Nanobody design against a bacterial anti-sigma factor antagonist

Target, the anti-sigma factor antagonist: MTISTKISNDGKELTIKVEGRFDFNAHREFRAAYEQAKSNSTKFVVDMAETDYMDSSALGMLLLLREKVGGDNANISIVKCKPEIRQIFDISNFKHMFHIE

Starting nanobody, numbered sequentially along the chain: DVQLVESGGGLVQPGGSLRLSCAASGDISSALWMGWYRQAPGKQRELVATILSSGSTVYADSVKGRFTISRDNAKNTVYLQMNSLRPEDTAVYYCNAFYEDDDDNAAEYWGQGTLVTVSS

Folding the sequences together gives this model.
């Protein structure tokens, strides 16, 4: 599992890339990734192109991210999901809380 | 080490109601979130409902409006009130909890499950 971040040139968009397994072992690094976001970040992107596995802990961690960055006003995109991971989002109300691409 | 014990499952007719309980051995007020999952025969375990430490709740589309998650910190218990039950709600229901230790390391705990059968 590897968590990496990229902040846009204007500082308003944070991309968090999750490689490998997105499970409870990712908690500390995933939290650190979005807590390093400055008060200027208004859009968050979770890039899952190289995410091979996701479980209930990951769903909870995404909900914690949403709560931290604005709750109902959060602007979060989850992008590049593999088909099996996309299916997990499809059966769990996430498409109404996150922009899933 | 936290133990979670579900209860309240059983056989119920369509349209009926059940209330599931998840009693925790650890202090649930310190959990980052607690939730209910279910697994029907031959299907993947799926999220039913989650309650965050803030009190915010999230529900699967299939149960929204029929199920309510709540918690009672004094009783150290999380509940799932299930109304208007349908045969497709038949599953083993699992409670889980997600904690952070003093070093910010994650700890996730699961119960053993309680069977809910909805059949005429």
């Amino acid at each position: 599992m590897t968590i990496s971040t990229k902040i846009s040139n204007d500082g308003k968009e944070l991309t968090i890339k999750v490689e490998g397994r997105f499970d409870f072992n990712a908690h500390r690094e995933f939290r650190a990734a979005y807590e390093q976001a400055k008060s200027n970040s208004t859009k968050f992107v979770v890039d899952m192109a190289e995410t091979d596995y996701m479980d209930s802990s990951a769903l909870g961690m995404l909900l914690l991210l949403r709560e931290k960055v604005g709750g109902d006003n959060a602007n979060i995109s989850i992008v590049k999901c593999k088909p099996e991971i996309r299916q997990i989002f499809d059966i769990s109300n996430f498409k109404h809380m996150f922009h899933i691409e | 080490d936290v133990q979670l014990v579900e209860s309240g499952g059983g056989l119920v007719q369509p349209g009926g109601s059940l209330r599931l309980s998840c009693a925790a051995s650890g202090d649930i007020s310190s959990a980052l979130w607690m939730g209910w999952y279910r697994q029907a025969p031959g299907k993947q375990r799926e999220l039913v409902a989650t309650i965050l430490s803030s009190g915010s709740t999230v529900y699967a589309d299939s149960v929204k409006g029929r199920f309510t998650i709540s918690r009672d910190n004094a009783k150290n218990t999380v509940y799932l009130q299930m109304n208007s039950l349908r045969p497709e709600d038949t599953a083993v229901y699992y409670c889980n909890a997600f904690y952070e230790d003093d070093d910010d390391n994650a700890a996730e705990y699961w119960g053993q499950g309680t069977l809910v059968t909805v059949s005429s």

All structures and outcomes here are computed predictions of how the proteins might bind, not measurements.

Round 1. The edit is Phe98→Tyr in the binder's CDR3, and the modelled interface deteriorates. Phe98 lies against the target's Phe24, His27 and Ser57, while tyrosine keeps Phe24 and Ser57 but loses His27. Neighbouring binder residues also adjust: Trp33 trades target Ser56 for Met61, and Glu108 gives up its hydrogen bond to Ser57. The added hydroxyl probably fits poorly in a site that suits a plain ring. The starting design remains the baseline.

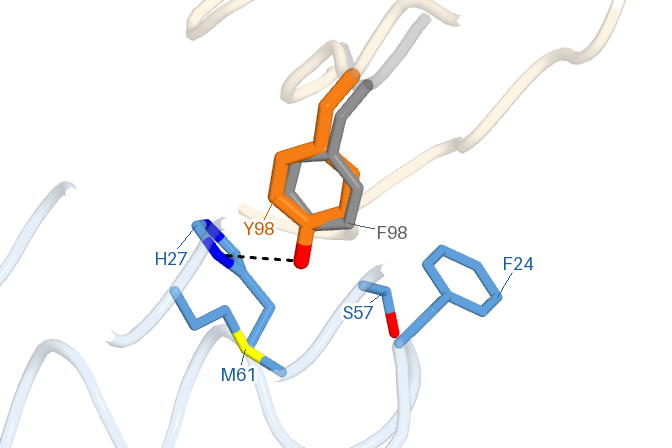
Phe98→Tyr beside target Phe24, His27, Ser57 and Met61, with the old side chain in gray, the new one in orange and target residues in blue. The close-ups each come from a single predicted structure, whose polar contacts are dashed; a bond that most other predictions lack is treated as absent in the text.

Round 2. With Ser56→His in the binder's CDR2, the design scores level with the baseline. Serine hydrogen-bonds to the target's Glu67, and histidine does the same. Either can donate to a carboxylate, and the larger ring appears to add nothing useful. The binder keeps Ser56.

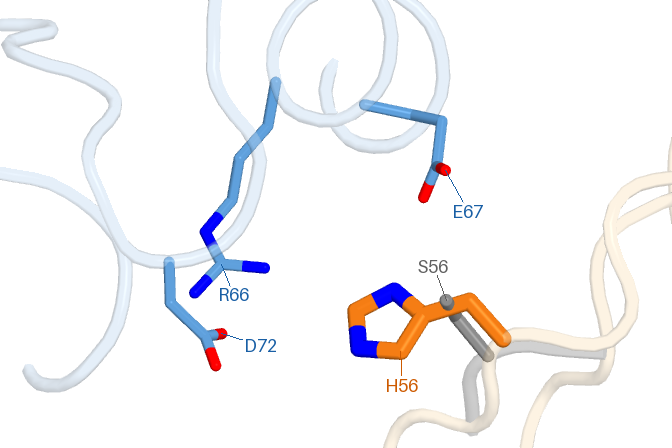
Ser56→His with target Arg66, Glu67 and Asp72.

Round 3. Glu100→Phe, in CDR3, scores far below the baseline. The glutamate rests against the target's His27, hydrogen-bonds to it and forms a salt bridge with Arg31. With phenylalanine, the model cannot place the binder reliably, so there are no new contacts to read. A bulky, uncharged ring can replace neither polar interaction, which is a plausible cause. The edit is dropped.

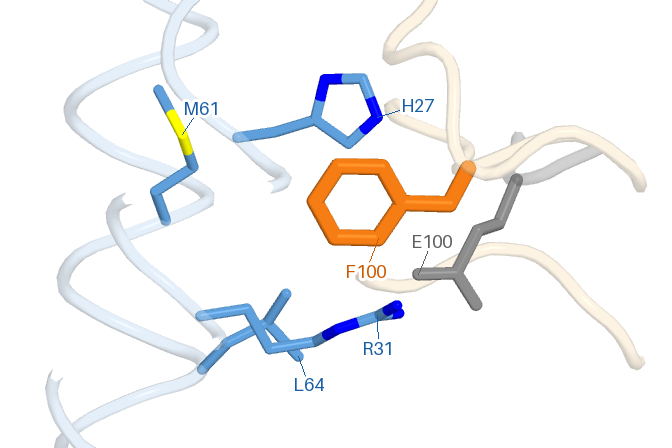
Glu100→Phe with target His27, Arg31, Met61 and Leu64.

Round 4. Leu52→Ile in CDR2 is paired with Asp103→Ser in CDR3, and the predicted interface gets worse. Leu52 touches the target's Leu63 and Glu67, whereas isoleucine, branched closer to the backbone, reaches only Glu67. Asp103 has a backbone hydrogen bond with target Arg28, but serine makes no lasting contact. The binder's Glu108 also loses its bond to Ser57. Thinner hydrophobic packing or a looser CDR3 could be responsible, and the pairing cannot separate them. Neither edit is kept.

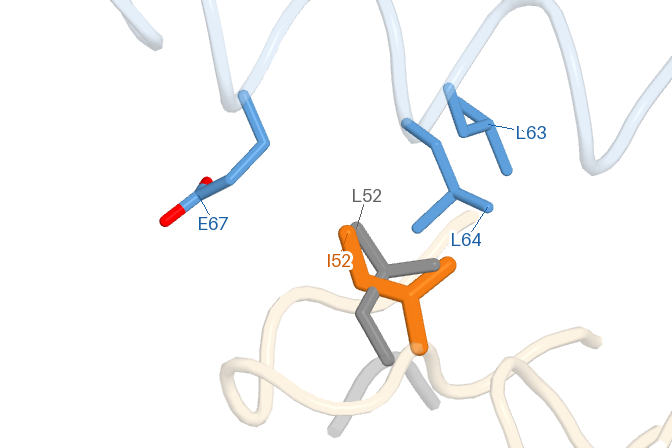
Leu52→Ile with target Leu63, Leu64 and Glu67.

Round 5. Leu32→Phe in CDR1 comes with Ala106→Val in CDR3. The modelled interface deteriorates sharply. In the baseline, Leu32 leans on the target's Leu64 and Ala106 sits against its Phe24 and His27, but the variant has no dependable docked position. Both edits add bulk where the proteins already meet, so crowding is a reasonable guess, though neither can be singled out. The baseline stands.

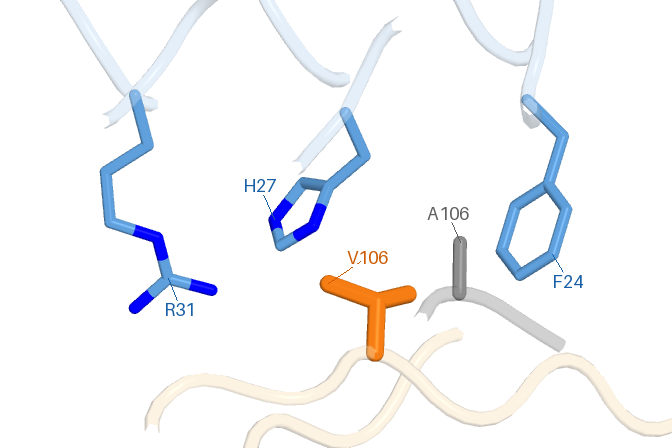
Ala106→Val with target Phe24, His27 and Arg31.

Round 6. Changing Ser54→Arg in CDR2 puts the design below the baseline. Ser54 hydrogen-bonds to the target's Glu67. Arginine could in principle form a salt bridge there, yet it only grazes the glutamate, and the binder's Trp33 loses touch with target Ser56. A short donor already in position seems to serve better than a long, flexible side chain of complementary charge. Ser54 stays.

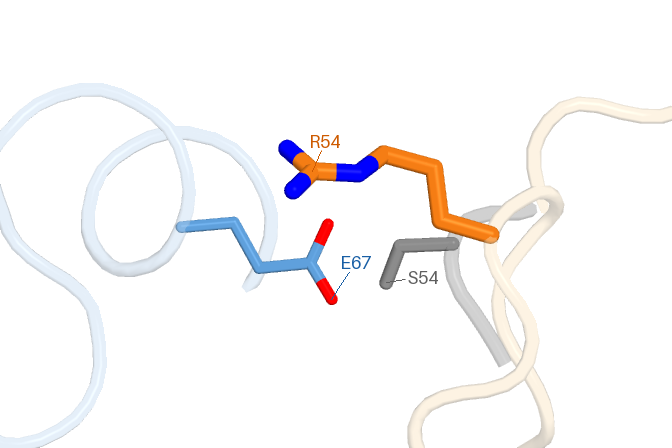
Ser54→Arg with target Glu67.

Round 7. The edit Trp33→Phe, in CDR1, improves the modelled interface. Tryptophan spreads over the target's Ser56, Ser57, Gly60 and Leu64, while phenylalanine covers just Gly60 and Leu64. Alongside it, the binder's framework Tyr37 gains a hydrogen bond to the backbone of target Ser56, and Phe98 reaches Met61. The binder also sheds hydrogen bonds, from Asp103 and Asn105 to target Arg28 and from Glu108 to target Ser56.

Glycine leaves a flat patch on a helix that a ring can lie over, and the smaller ring may let its neighbours settle closer. The bonds to Arg28 appear dispensable. The Phe33 design becomes the baseline.

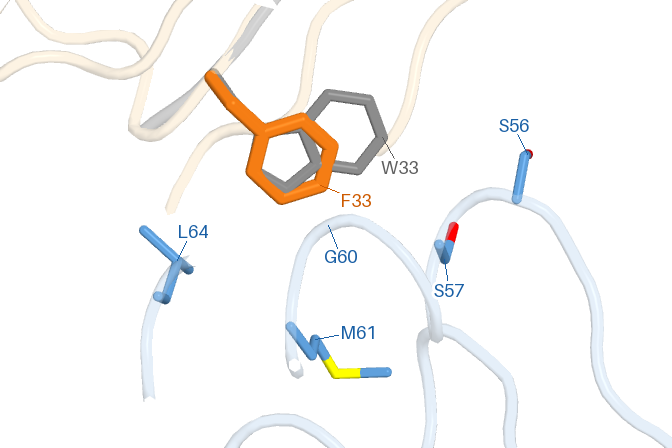
Trp33→Phe with target Ser56, Ser57, Gly60, Met61 and Leu64.

Round 8. Val58→Phe in CDR2 and Asp104→Gly in CDR3 together score above the baseline. Phe58 meets the same target residues as valine, Leu63 and Met97, but offers more nonpolar surface. Gly104 gives up the aspartate's salt bridge to target Arg31 and only skims His27, Arg28 and Arg31. The binder's framework Asp61 gains a hydrogen bond to target His96. The gain could come from fuller packing, a more pliable loop or both, since neither edit is tested alone. Both are carried forward.

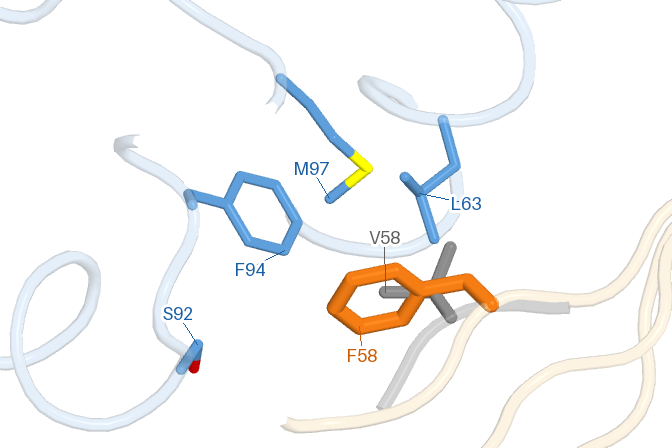
Val58→Phe with target Leu63, Ser92, Phe94 and Met97.

Round 9. After Phe98→Trp in CDR3, the design falls far below the baseline. Phe98 now contacts the target's Phe24, His27, Ser57 and Met61, and tryptophan holds only Phe24 and Ser57. The disturbance spreads through the binder: Leu32 leaves target Leu64, Tyr37 loses its bond to the target Ser56 backbone, and Glu100 loses its bond to His27. Taken with the tyrosine of round 1, this suggests a snug site with little room beyond a phenyl ring. Phe98 is retained.

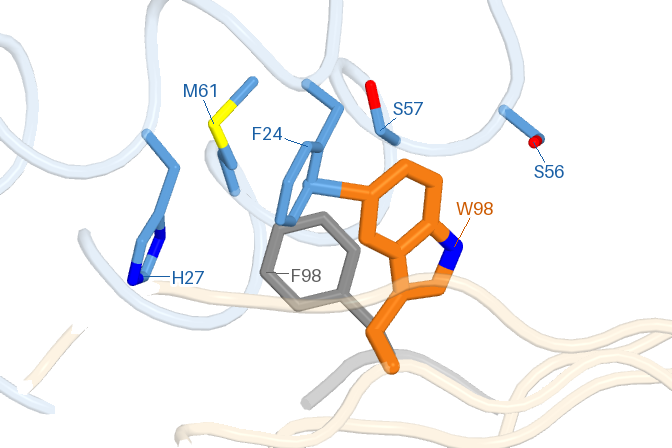
Phe98→Trp with target Phe24, His27, Ser56, Ser57 and Met61.

Round 10. Glu100→Ser, in CDR3, brings a large deterioration in the modelled interface. Serine still touches and hydrogen-bonds to the target's His27, but the salt bridge to Arg31 is gone, and the binder's Phe98 slips off Met61. New contacts from Phe33 to target Ser57 and from Glu108 to target Ser56 do not compensate. Both serine and phenylalanine remove the negative charge at position 100, so the pairing with Arg31 is probably what matters, especially now that Asp104 is gone. Glu100 stays.

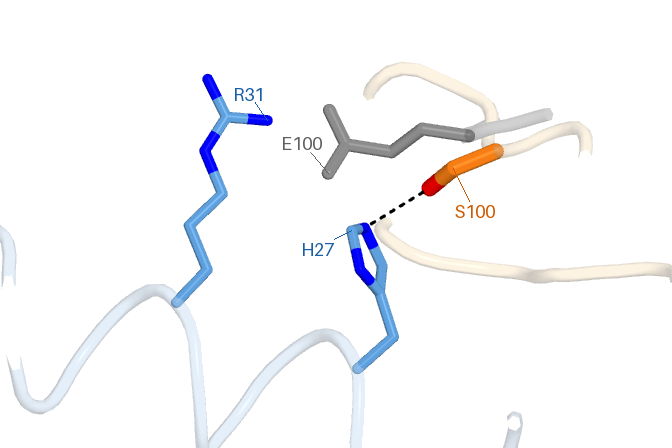
Glu100→Ser with target His27 and Arg31.

Round 11. The CDR3 edits Asp103→Ser and Ala106→Val are made together, and the result scores far below the baseline. Beforehand, Asp103 only brushes the target's Arg28, while Ala106 lies against Phe24 and His27. Afterwards, the model finds no convincing arrangement of the complex. Val106 is shared with round 5, where the same thing happens, so its branched side chain is the likelier culprit, although it is never tried alone. Both edits are discarded.

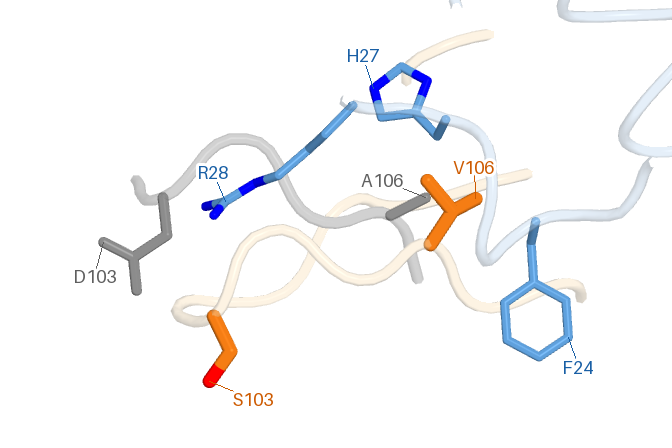
Ala106→Val and Asp103→Ser with target Phe24, His27 and Arg28.

Round 12. Leu32→Phe is made by itself in CDR1. The predicted interface worsens greatly. Leucine contacts the target's Leu64, but phenylalanine turns to Phe24 and His27, which CDR3 already covers. The binder's Phe98 loses His27 and Met61, and Glu100 loses its hydrogen bond to His27. The new ring seems to compete with these residues for space. This edit is therefore harmful on its own here, and may well have contributed in round 5. Leu32 remains.

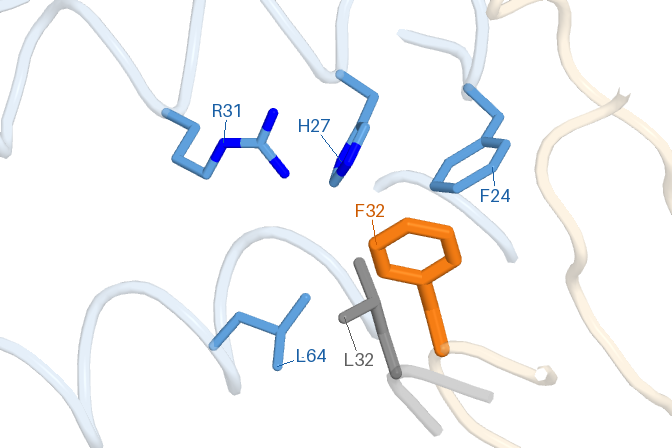
Leu32→Phe with target Phe24, His27, Arg31 and Leu64.

Round 13. With Phe58→Gly in CDR2, the modelled interface deteriorates severely. The contacts with the target's Leu63 and Met97 disappear, leaving glycine faintly touching Ile91 and Asn93, and the whole binder shifts. Its Phe33 moves from Gly60 and Leu64 to Leu59, and Thr50 comes off Leu63. The binder's Leu47 now meets Ile91 and Tyr37 hydrogen-bonds to target Ser56, but these are not enough. A hydrophobic side chain at position 58, whether valine or phenylalanine, appears to hold the binder in register. The baseline keeps Phe58.

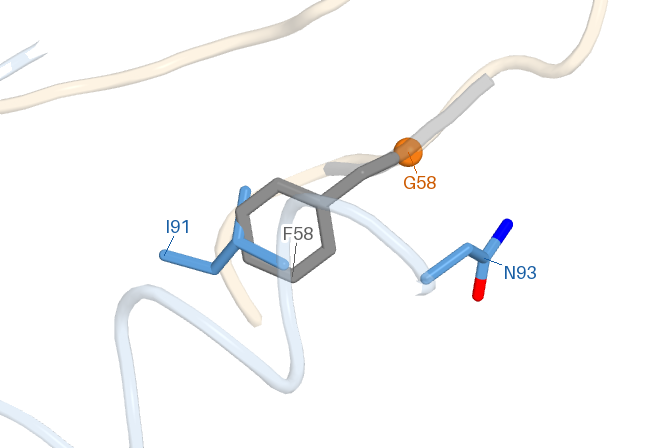
Phe58→Gly with target Ile91 and Asn93, the earlier binder superimposed on the variant's pose.

Round 14. Glu108→Ser in CDR3 leaves the modelled interface essentially unchanged. The glutamate hydrogen-bonds to the target's Ser57 but sits near the like charge of Asp55. Serine has only glancing contact with Phe24 and Ser57. Losing the bond and relieving the repulsion may cancel out, or neither may count for much. The edit is not adopted.

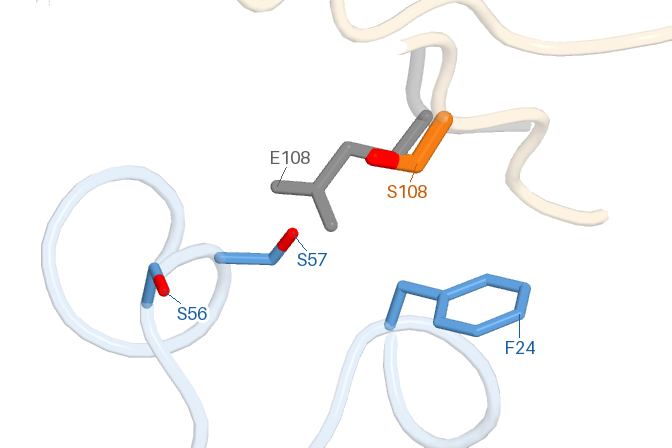
Glu108→Ser with target Phe24, Ser56 and Ser57.

Round 15. Ala106→Gly, in CDR3, scores above the baseline. Alanine presses against the target's Phe24 and His27, and glycine hardly reaches them. Elsewhere in the binder, Phe33 gains contact with target Ser57 and Glu108 regains its hydrogen bond to target Ser56. Those same gains accompany the decline in round 10, so they alone do not explain the result. Removing the methyl group may let the loop seat more comfortably, which would fit the poor showing of both Val106 designs. Gly106 joins the baseline.

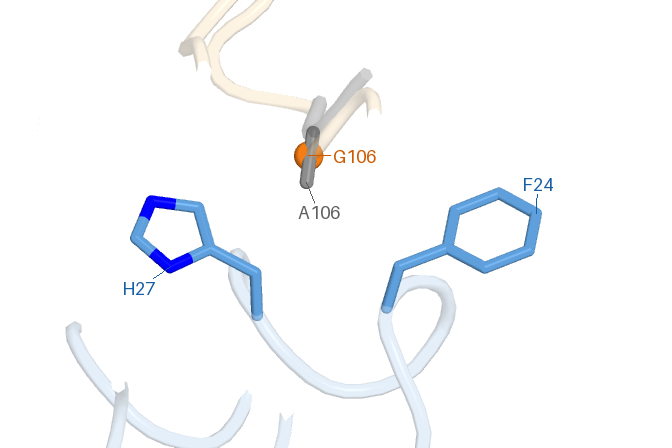
Ala106→Gly with target Phe24 and His27.

Round 16. For Thr50→Ile in CDR2, the design scores about even with the baseline. Threonine and isoleucine each rest on the target's Leu63, and the binder's Glu108 picks up a contact with Phe24. Both side chains branch at the beta carbon and seem to provide enough packing, with no evident benefit from the more hydrophobic one. Thr50 is kept.

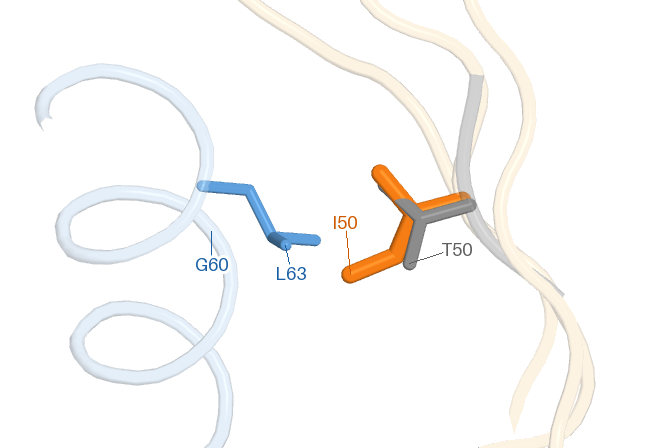
Thr50→Ile with target Gly60 and Leu63.

The best design is the baseline from round 15, carrying Trp33→Phe, Val58→Phe, Asp104→Gly and Ala106→Gly. It scores far above the starting nanobody, and its interface is predicted with confidence.

Final nanobody: DVQLVESGGGLVQPGGSLRLSCAASGDISSALFMGWYRQAPGKQRELVATILSSGSTFYADSVKGRFTISRDNAKNTVYLQMNSLRPEDTAVYYCNAFYEDDDGNGAEYWGQGTLVTVSS

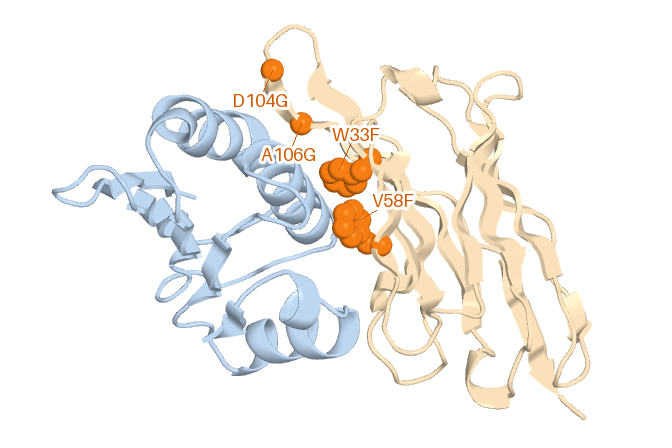
The final complex, with the target in pale blue, the binder in pale orange and side chains that differ from the start as orange spheres.

The predictions favor a binder that covers this target's helical face with closely fitted hydrophobic side chains. Phenylalanine suits binder position 33 over target Gly60 and Leu64, and position 98 against Phe24, His27, Ser57 and Met61. Position 58 needs a hydrophobic group on Leu63 and Met97, with phenylalanine in the best design. Leucine fits at 32, beside target Leu64, and is the safer choice at 52, while 50 accepts threonine or isoleucine.

Among polar contacts, the modelled interface depends most clearly on binder Glu100, paired with target Arg31 and His27. Target Glu67 is well served by hydrogen-bond donors, serine at binder position 54 and serine or histidine at 56. Binder Tyr37 and the Tyr59 backbone bond to target Ser56 and Asn93 respectively, though neither is tested by an edit. In CDR3, glycine is favored at 106 and accommodated at 104, while Glu108 and the bonds to target Arg28 appear optional.

The predictions argue against larger rings at binder positions 33 and 98, phenylalanine at 32, arginine at 54 and probably valine at 106. They also strongly disfavor stripping the side chain from 58 or the negative charge from 100.